The target was adenosylcobinamide kinase from Thermoactinomycetaceae, an enzyme of vitamin B12 biosynthesis. The site was a largely hydrophobic surface of β-strands, mostly near the C-terminus, bordered by a helix and loops. The structures and binding effects described here may be plausible, but all were computed and none was measured.

Target sequence: MRLVLVTGGVRSGKSAFAETLCRQRGEEVIYLATCEPADAEMKARIANHQLRRPADWEVLEEPHHLAGALAGIPAEKMILLDSITAWVSNRLERHGGESGQKNAIGRIIEEAGEWLALLKTRNAIVVTDEVGLGGVAMHPVTRQFQDALGTVNQMVAEQADEVWMVISGIPWKVKG

Starting design, a helical minibinder of 72 residues: RSEQEEFAEALDTDPDAVVDGMYAIVGRTFPKEARRAASDEESRRRYREFYSSLSEPQKARLREAIREFNAQ

At the start, the binder's second helix laid M22, I25 and V26 against target L133, M165, W172 and V174. Binder T29 and F30 reached toward target E130, Q154, A157 and V163, while the fourth and fifth helices covered the target's stretch from I167 to K173.

Trial 1 combined R28P and L54F and was predicted to weaken binding. R28, in the second helix, had only grazed target G132, and L54, in a loop, had rested on target I170. The variant could not be placed reliably on the target, so its contacts were unknown. Proline may have disturbed the helix, or phenylalanine may have crowded I170, but the two effects could not be separated.

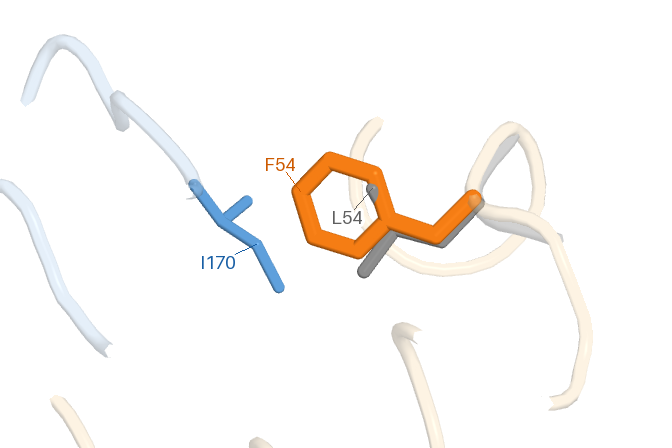
L54F beside target I170, with the variant laid onto the earlier pose, the old side chain in gray, the new one in orange and the target in blue. In every panel, a dashed line is a polar contact in that particular model; only those that persist from model to model count as bonds in the text.

In trial 2, T29Q with Q58I scored far below the starting design. T29, in the second helix, had hydrogen-bonded to target E130 and made a backbone hydrogen bond with Q154, while Q58, in the fifth helix, had lain against target I170. Again no dependable pose emerged. One possible reading was that the longer glutamine did not fit at position 29, though Q58I could also have contributed.

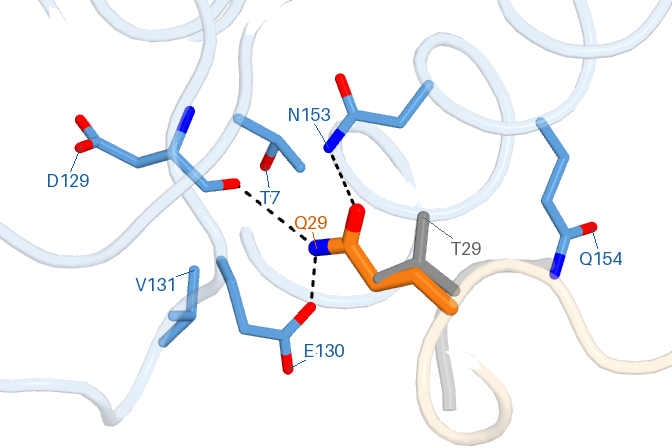
T29Q among target T7, D129, E130, V131, N153 and Q154.

Trial 3 made the single edit Y47A, and the modelled interaction got much stronger. The tyrosine, in the fourth helix, had packed against target W172, which alanine hardly reached. Binder Y23 now met W172 instead, and F30 gained target N153, although the backbone bond between T29 and Q154 was lost. Removing the large ring probably let the binder settle better around the tryptophan. This became the best design so far.

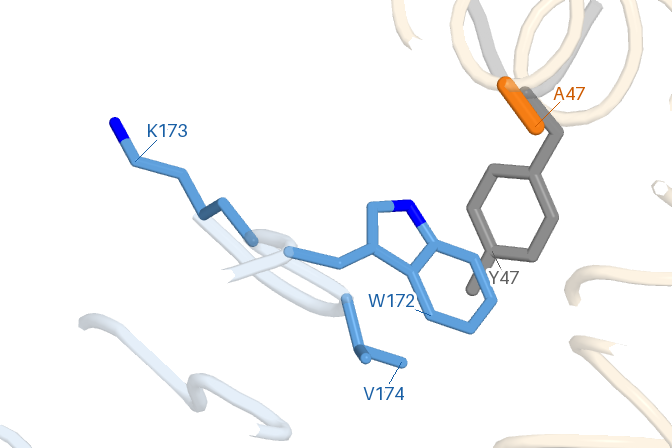
Y47A next to target W172, K173 and V174.

V26W and P31N, in trial 4, scored below the best design so far. In the second helix, tryptophan touched the same target residues as valine had: M165, W172 and V174. Position 31, in the third helix, stayed at the fringe of target Q154. Elsewhere, binder I25 lost M165, T29 lost its packing against E130, and binder E33 came close to the similarly charged target E158. The bulkier ring or the loss of proline may have shifted the binder unfavorably.

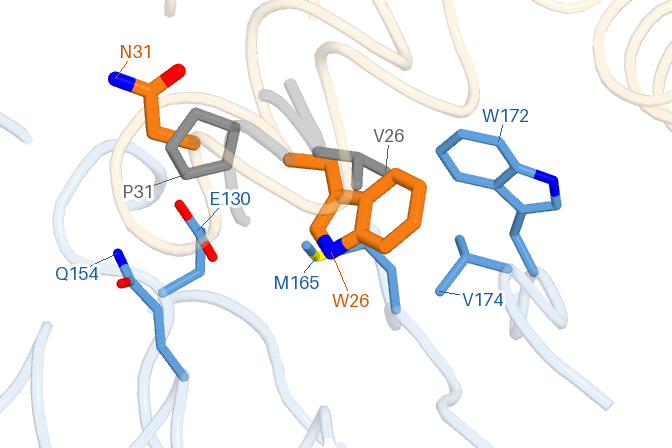
V26W and P31N with target E130, Q154, M165, W172 and V174.

Trial 5, T29G, was predicted to strengthen binding. Where threonine had leaned on target E130, glycine made a backbone hydrogen bond to it, and the neighboring binder F30 gained contact with E130 and Q154. Having no side chain here probably let the end of the helix approach the target and seat the phenylalanine more fully, which was also consistent with the result for glutamine in trial 2. T29G was kept alongside Y47A.

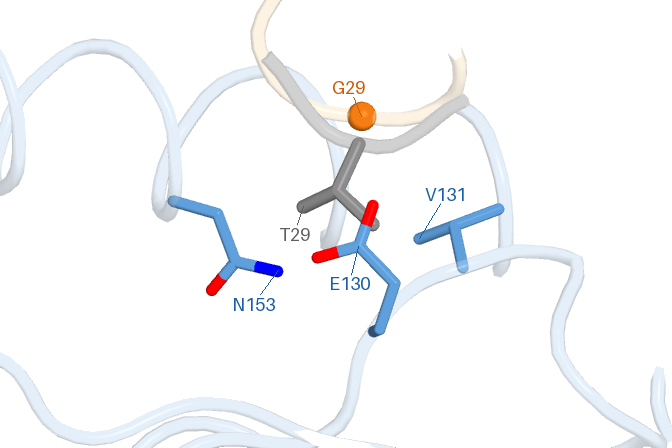
T29G near target E130, V131 and N153.

With Q58M and R61L in trial 6, the modelled interaction became much weaker. Both lay in the fifth helix. Methionine preserved the contact with target I170, but leucine could not replace the arginine's hydrogen bond to the backbone of target S168, and only skimmed S168 and I170. Binder F30 also lost Q154. The missing hydrogen bond was a likely cause, although neither edit was tested alone.

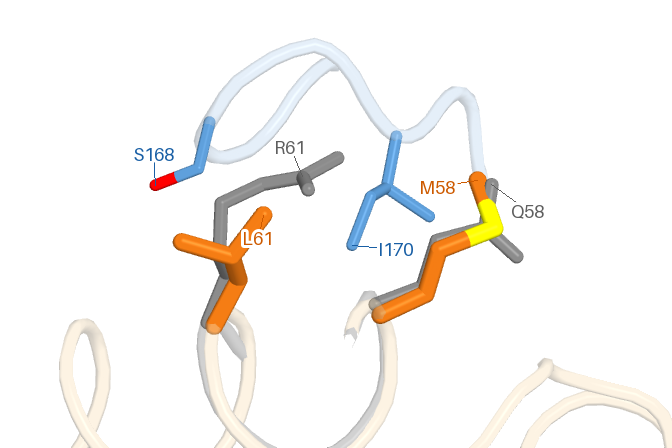
R61L and Q58M beside target S168 and I170.

Trial 7 paired V26K with F30Q and fell far below the best design so far. From its loop, F30 had nestled among target L5, T7, E130, N153, Q154, A157 and M165, whereas glutamine merely brushed E130. Lysine retained valine's contacts with target M165, W172 and V174, but brought a charge to that nonpolar patch. Either emptying the pocket or partly burying the charge could have been costly.

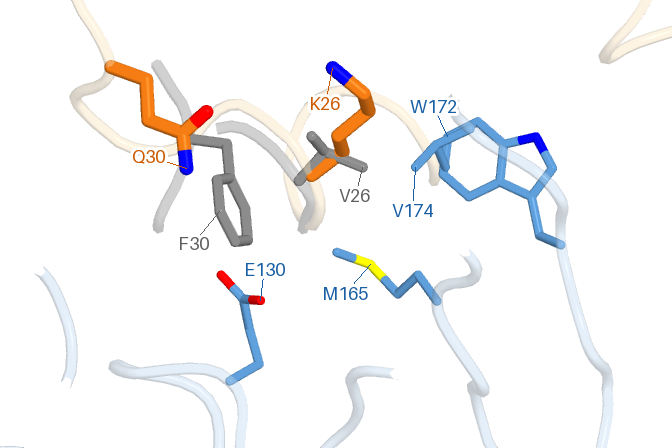
F30Q and V26K with target E130, M165, W172 and V174, the old binder laid onto the new pose.

M22R, alone in trial 8, was predicted to weaken binding greatly. The methionine, in the second helix, had lain against target W172, and with arginine the binder had no trustworthy placement. Arginine can stack on tryptophan, but this position appeared to need a nonpolar side chain, perhaps because a charge there would be poorly solvated.

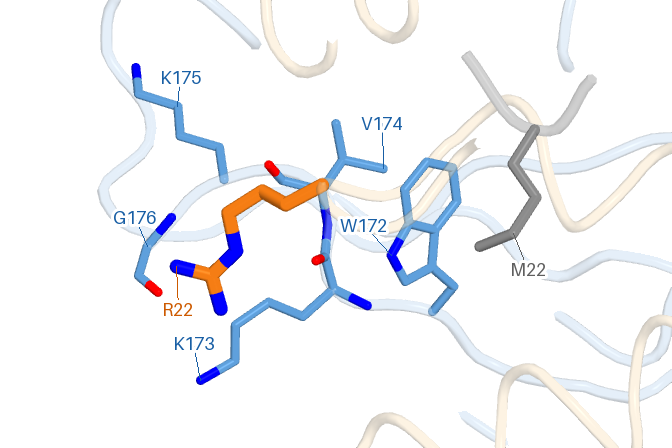
M22R near target W172 through G176, with the variant laid onto the earlier pose.

Trial 9 introduced V26L and E33L, which together scored above the best design so far. L26 kept the contacts with target M165, W172 and V174 using a slightly larger aliphatic side chain. In the third helix, E33 had hovered near target A157 and E158, whereas L33 packed against target V163. Binder F30 lost Q154, and F69 lost target L133. The gain could have come from better filling at position 26, or from trading an acid near E158 for a hydrophobic contact. Both edits were carried forward.

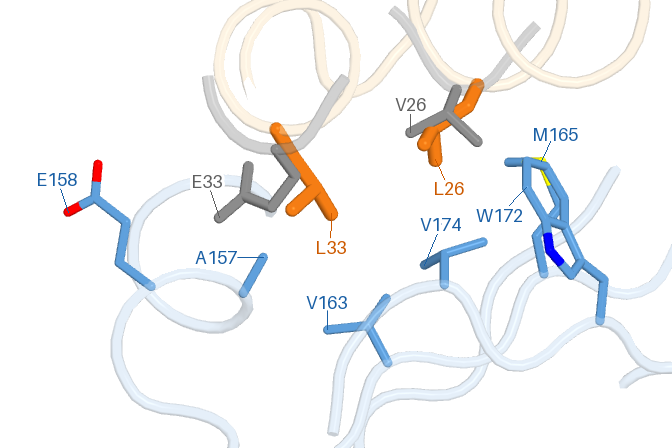
V26L and E33L with target A157, E158, V163, M165, W172 and V174.

Q58E, in trial 10, left predicted binding about the same and was not kept. Glutamate lay against target I170 as glutamine had, and binder R61 also picked up I170. The contact probably depended on the carbon stem that both side chains share, leaving the charge at the tip of little consequence.

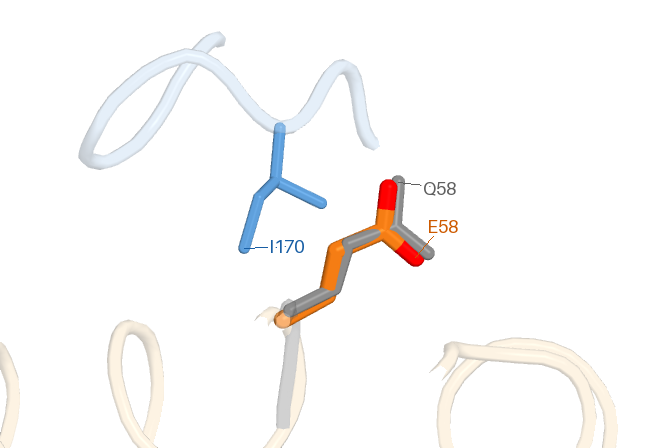
Q58E beside target I170.

In trial 11, E6A with A47N scored about level with the best design so far. Position 6, in the binder's first helix, had no lasting contact with the target in either form. N47 packed against target W172 and hydrogen-bonded to it, and binder F30 regained Q154, but F50 lost target P171. These changes may have offset one another, and neither edit was retained.

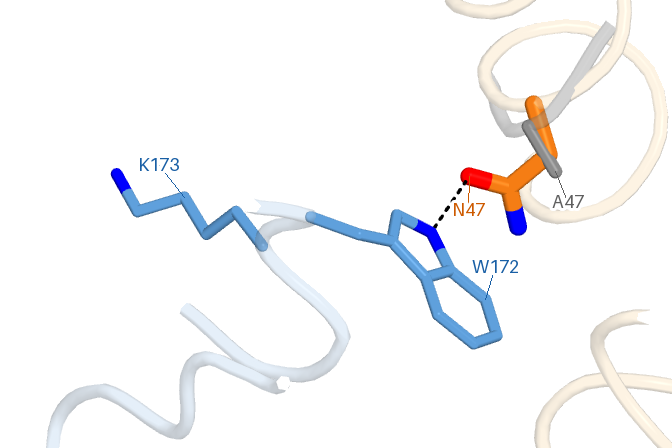
A47N next to target W172 and K173.

Trial 12 combined F50N and L62V, and the modelled interaction was essentially unchanged. F50, in the fourth helix, had covered target I170, P171 and W172, while asparagine instead hydrogen-bonded to the backbone of P171. In the fifth helix, position 62 moved from target I167 to I170 and W172. Binder I25 gained L133 and M165, and G29 recovered its backbone bond to E130, but Y23 and L26 lost W172. This repacking may have compensated for the missing ring. The pair was not adopted.

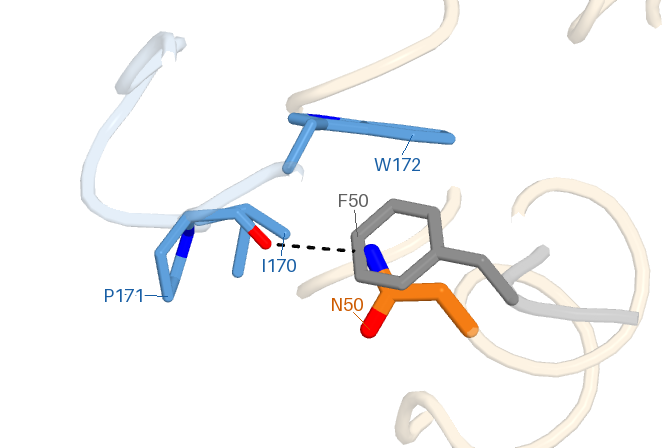
F50N with target I170, P171 and W172.

A47M, in trial 13, was predicted to weaken binding. Methionine restored packing against target W172, and binder M22, I25 and F30 gained target I167, L133 and Q154, respectively. These added contacts did not explain the decline. Across the trials, however, tyrosine and methionine fared worse here than alanine and asparagine, suggesting that room beside the tryptophan was limited.

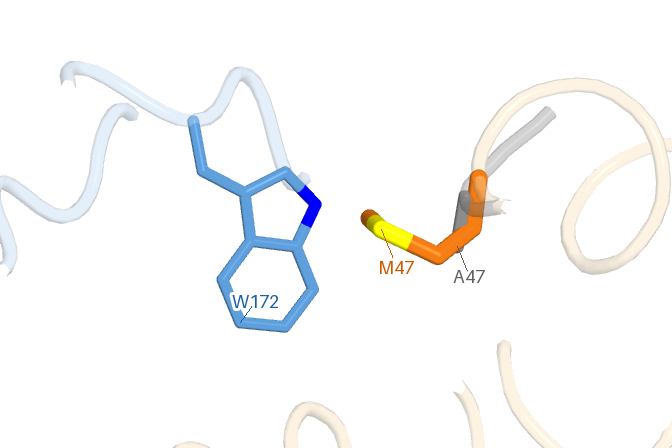
A47M beside target W172.

Trial 14, I25M, made no appreciable difference to predicted binding. In the best design so far, this second-helix isoleucine rested on target I167, and methionine reached both I167 and M165. A flexible nonpolar chain of similar volume seemed to serve equally well, and isoleucine stayed.

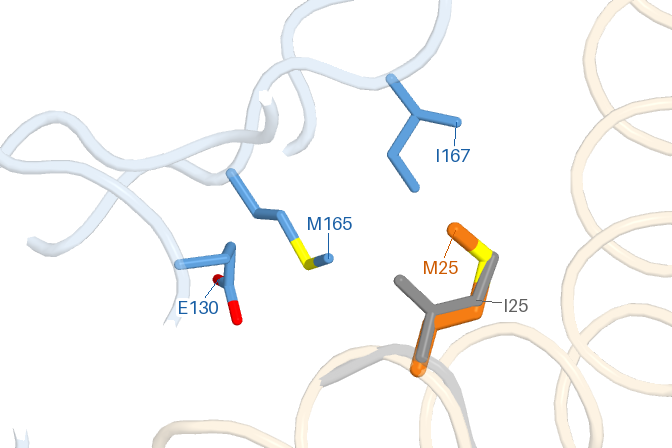
I25M near target E130, M165 and I167.

With I25W and L54M in trial 15, the modelled interaction got far weaker. Tryptophan kept target I167, added M165 and hydrogen-bonded to E130, while M54 held the loop's contact with target I170. Binder R61, however, lost its hydrogen bond to the S168 backbone, as had happened in trial 6. The large ring may have levered the binder out of position, though a role for L54M could not be excluded.

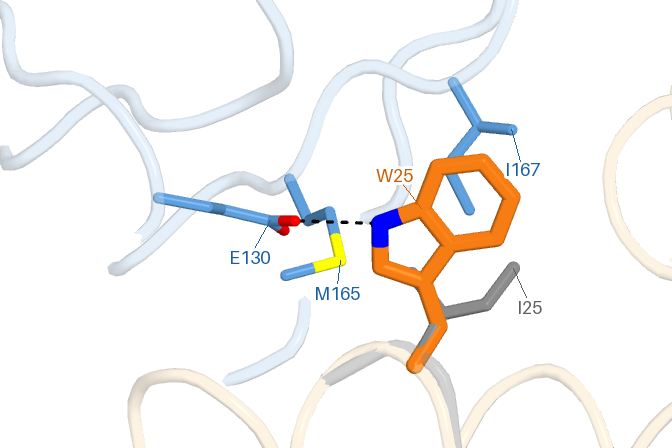
I25W near target E130, M165 and I167.

The best design overall came from trial 9 and carried V26L, T29G, E33L and Y47A. It scored far above the starting design, and its interface was predicted with confidence.

Final sequence: RSEQEEFAEALDTDPDAVVDGMYAILGRGFPKLARRAASDEESRRRAREFYSSLSEPQKARLREAIREFNAQ

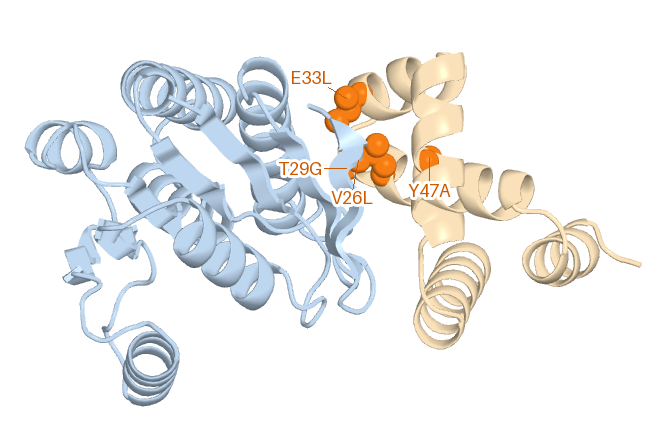
The whole final complex, with the target in pale blue, the binder in pale orange and the side chains that differ from the start as orange spheres.

The predictions favored a binder that covered the target's strands with medium-sized nonpolar side chains: M22 on W172, I25 on I167, L26 across M165, W172 and V174, and L33 on V163. Aromatic rings suited position 23, against W172, and position 30, in the pocket formed by target L5, T7, N153 and A157. Binder F50, L54, Q58 and L62 covered the stretch from I167 to W172, where Q58E and the combination of F50N and L62V were tolerated. Binder R28 and R61 hydrogen-bonded to the target backbone at G132 and S168. The R61 bond looked worth preserving, although that evidence, like the evidence for positions 26, 30 and 33, came from paired edits.

The predicted gains that could be traced to single edits both came from smaller residues, glycine at 29 and alanine at 47. The predictions disfavored arginine at 22 and large side chains at 47. With less certainty, they also argued against tryptophan at 25 or 26, lysine at 26, glutamine at 29 or 30, proline at 28, and an acid facing target E158.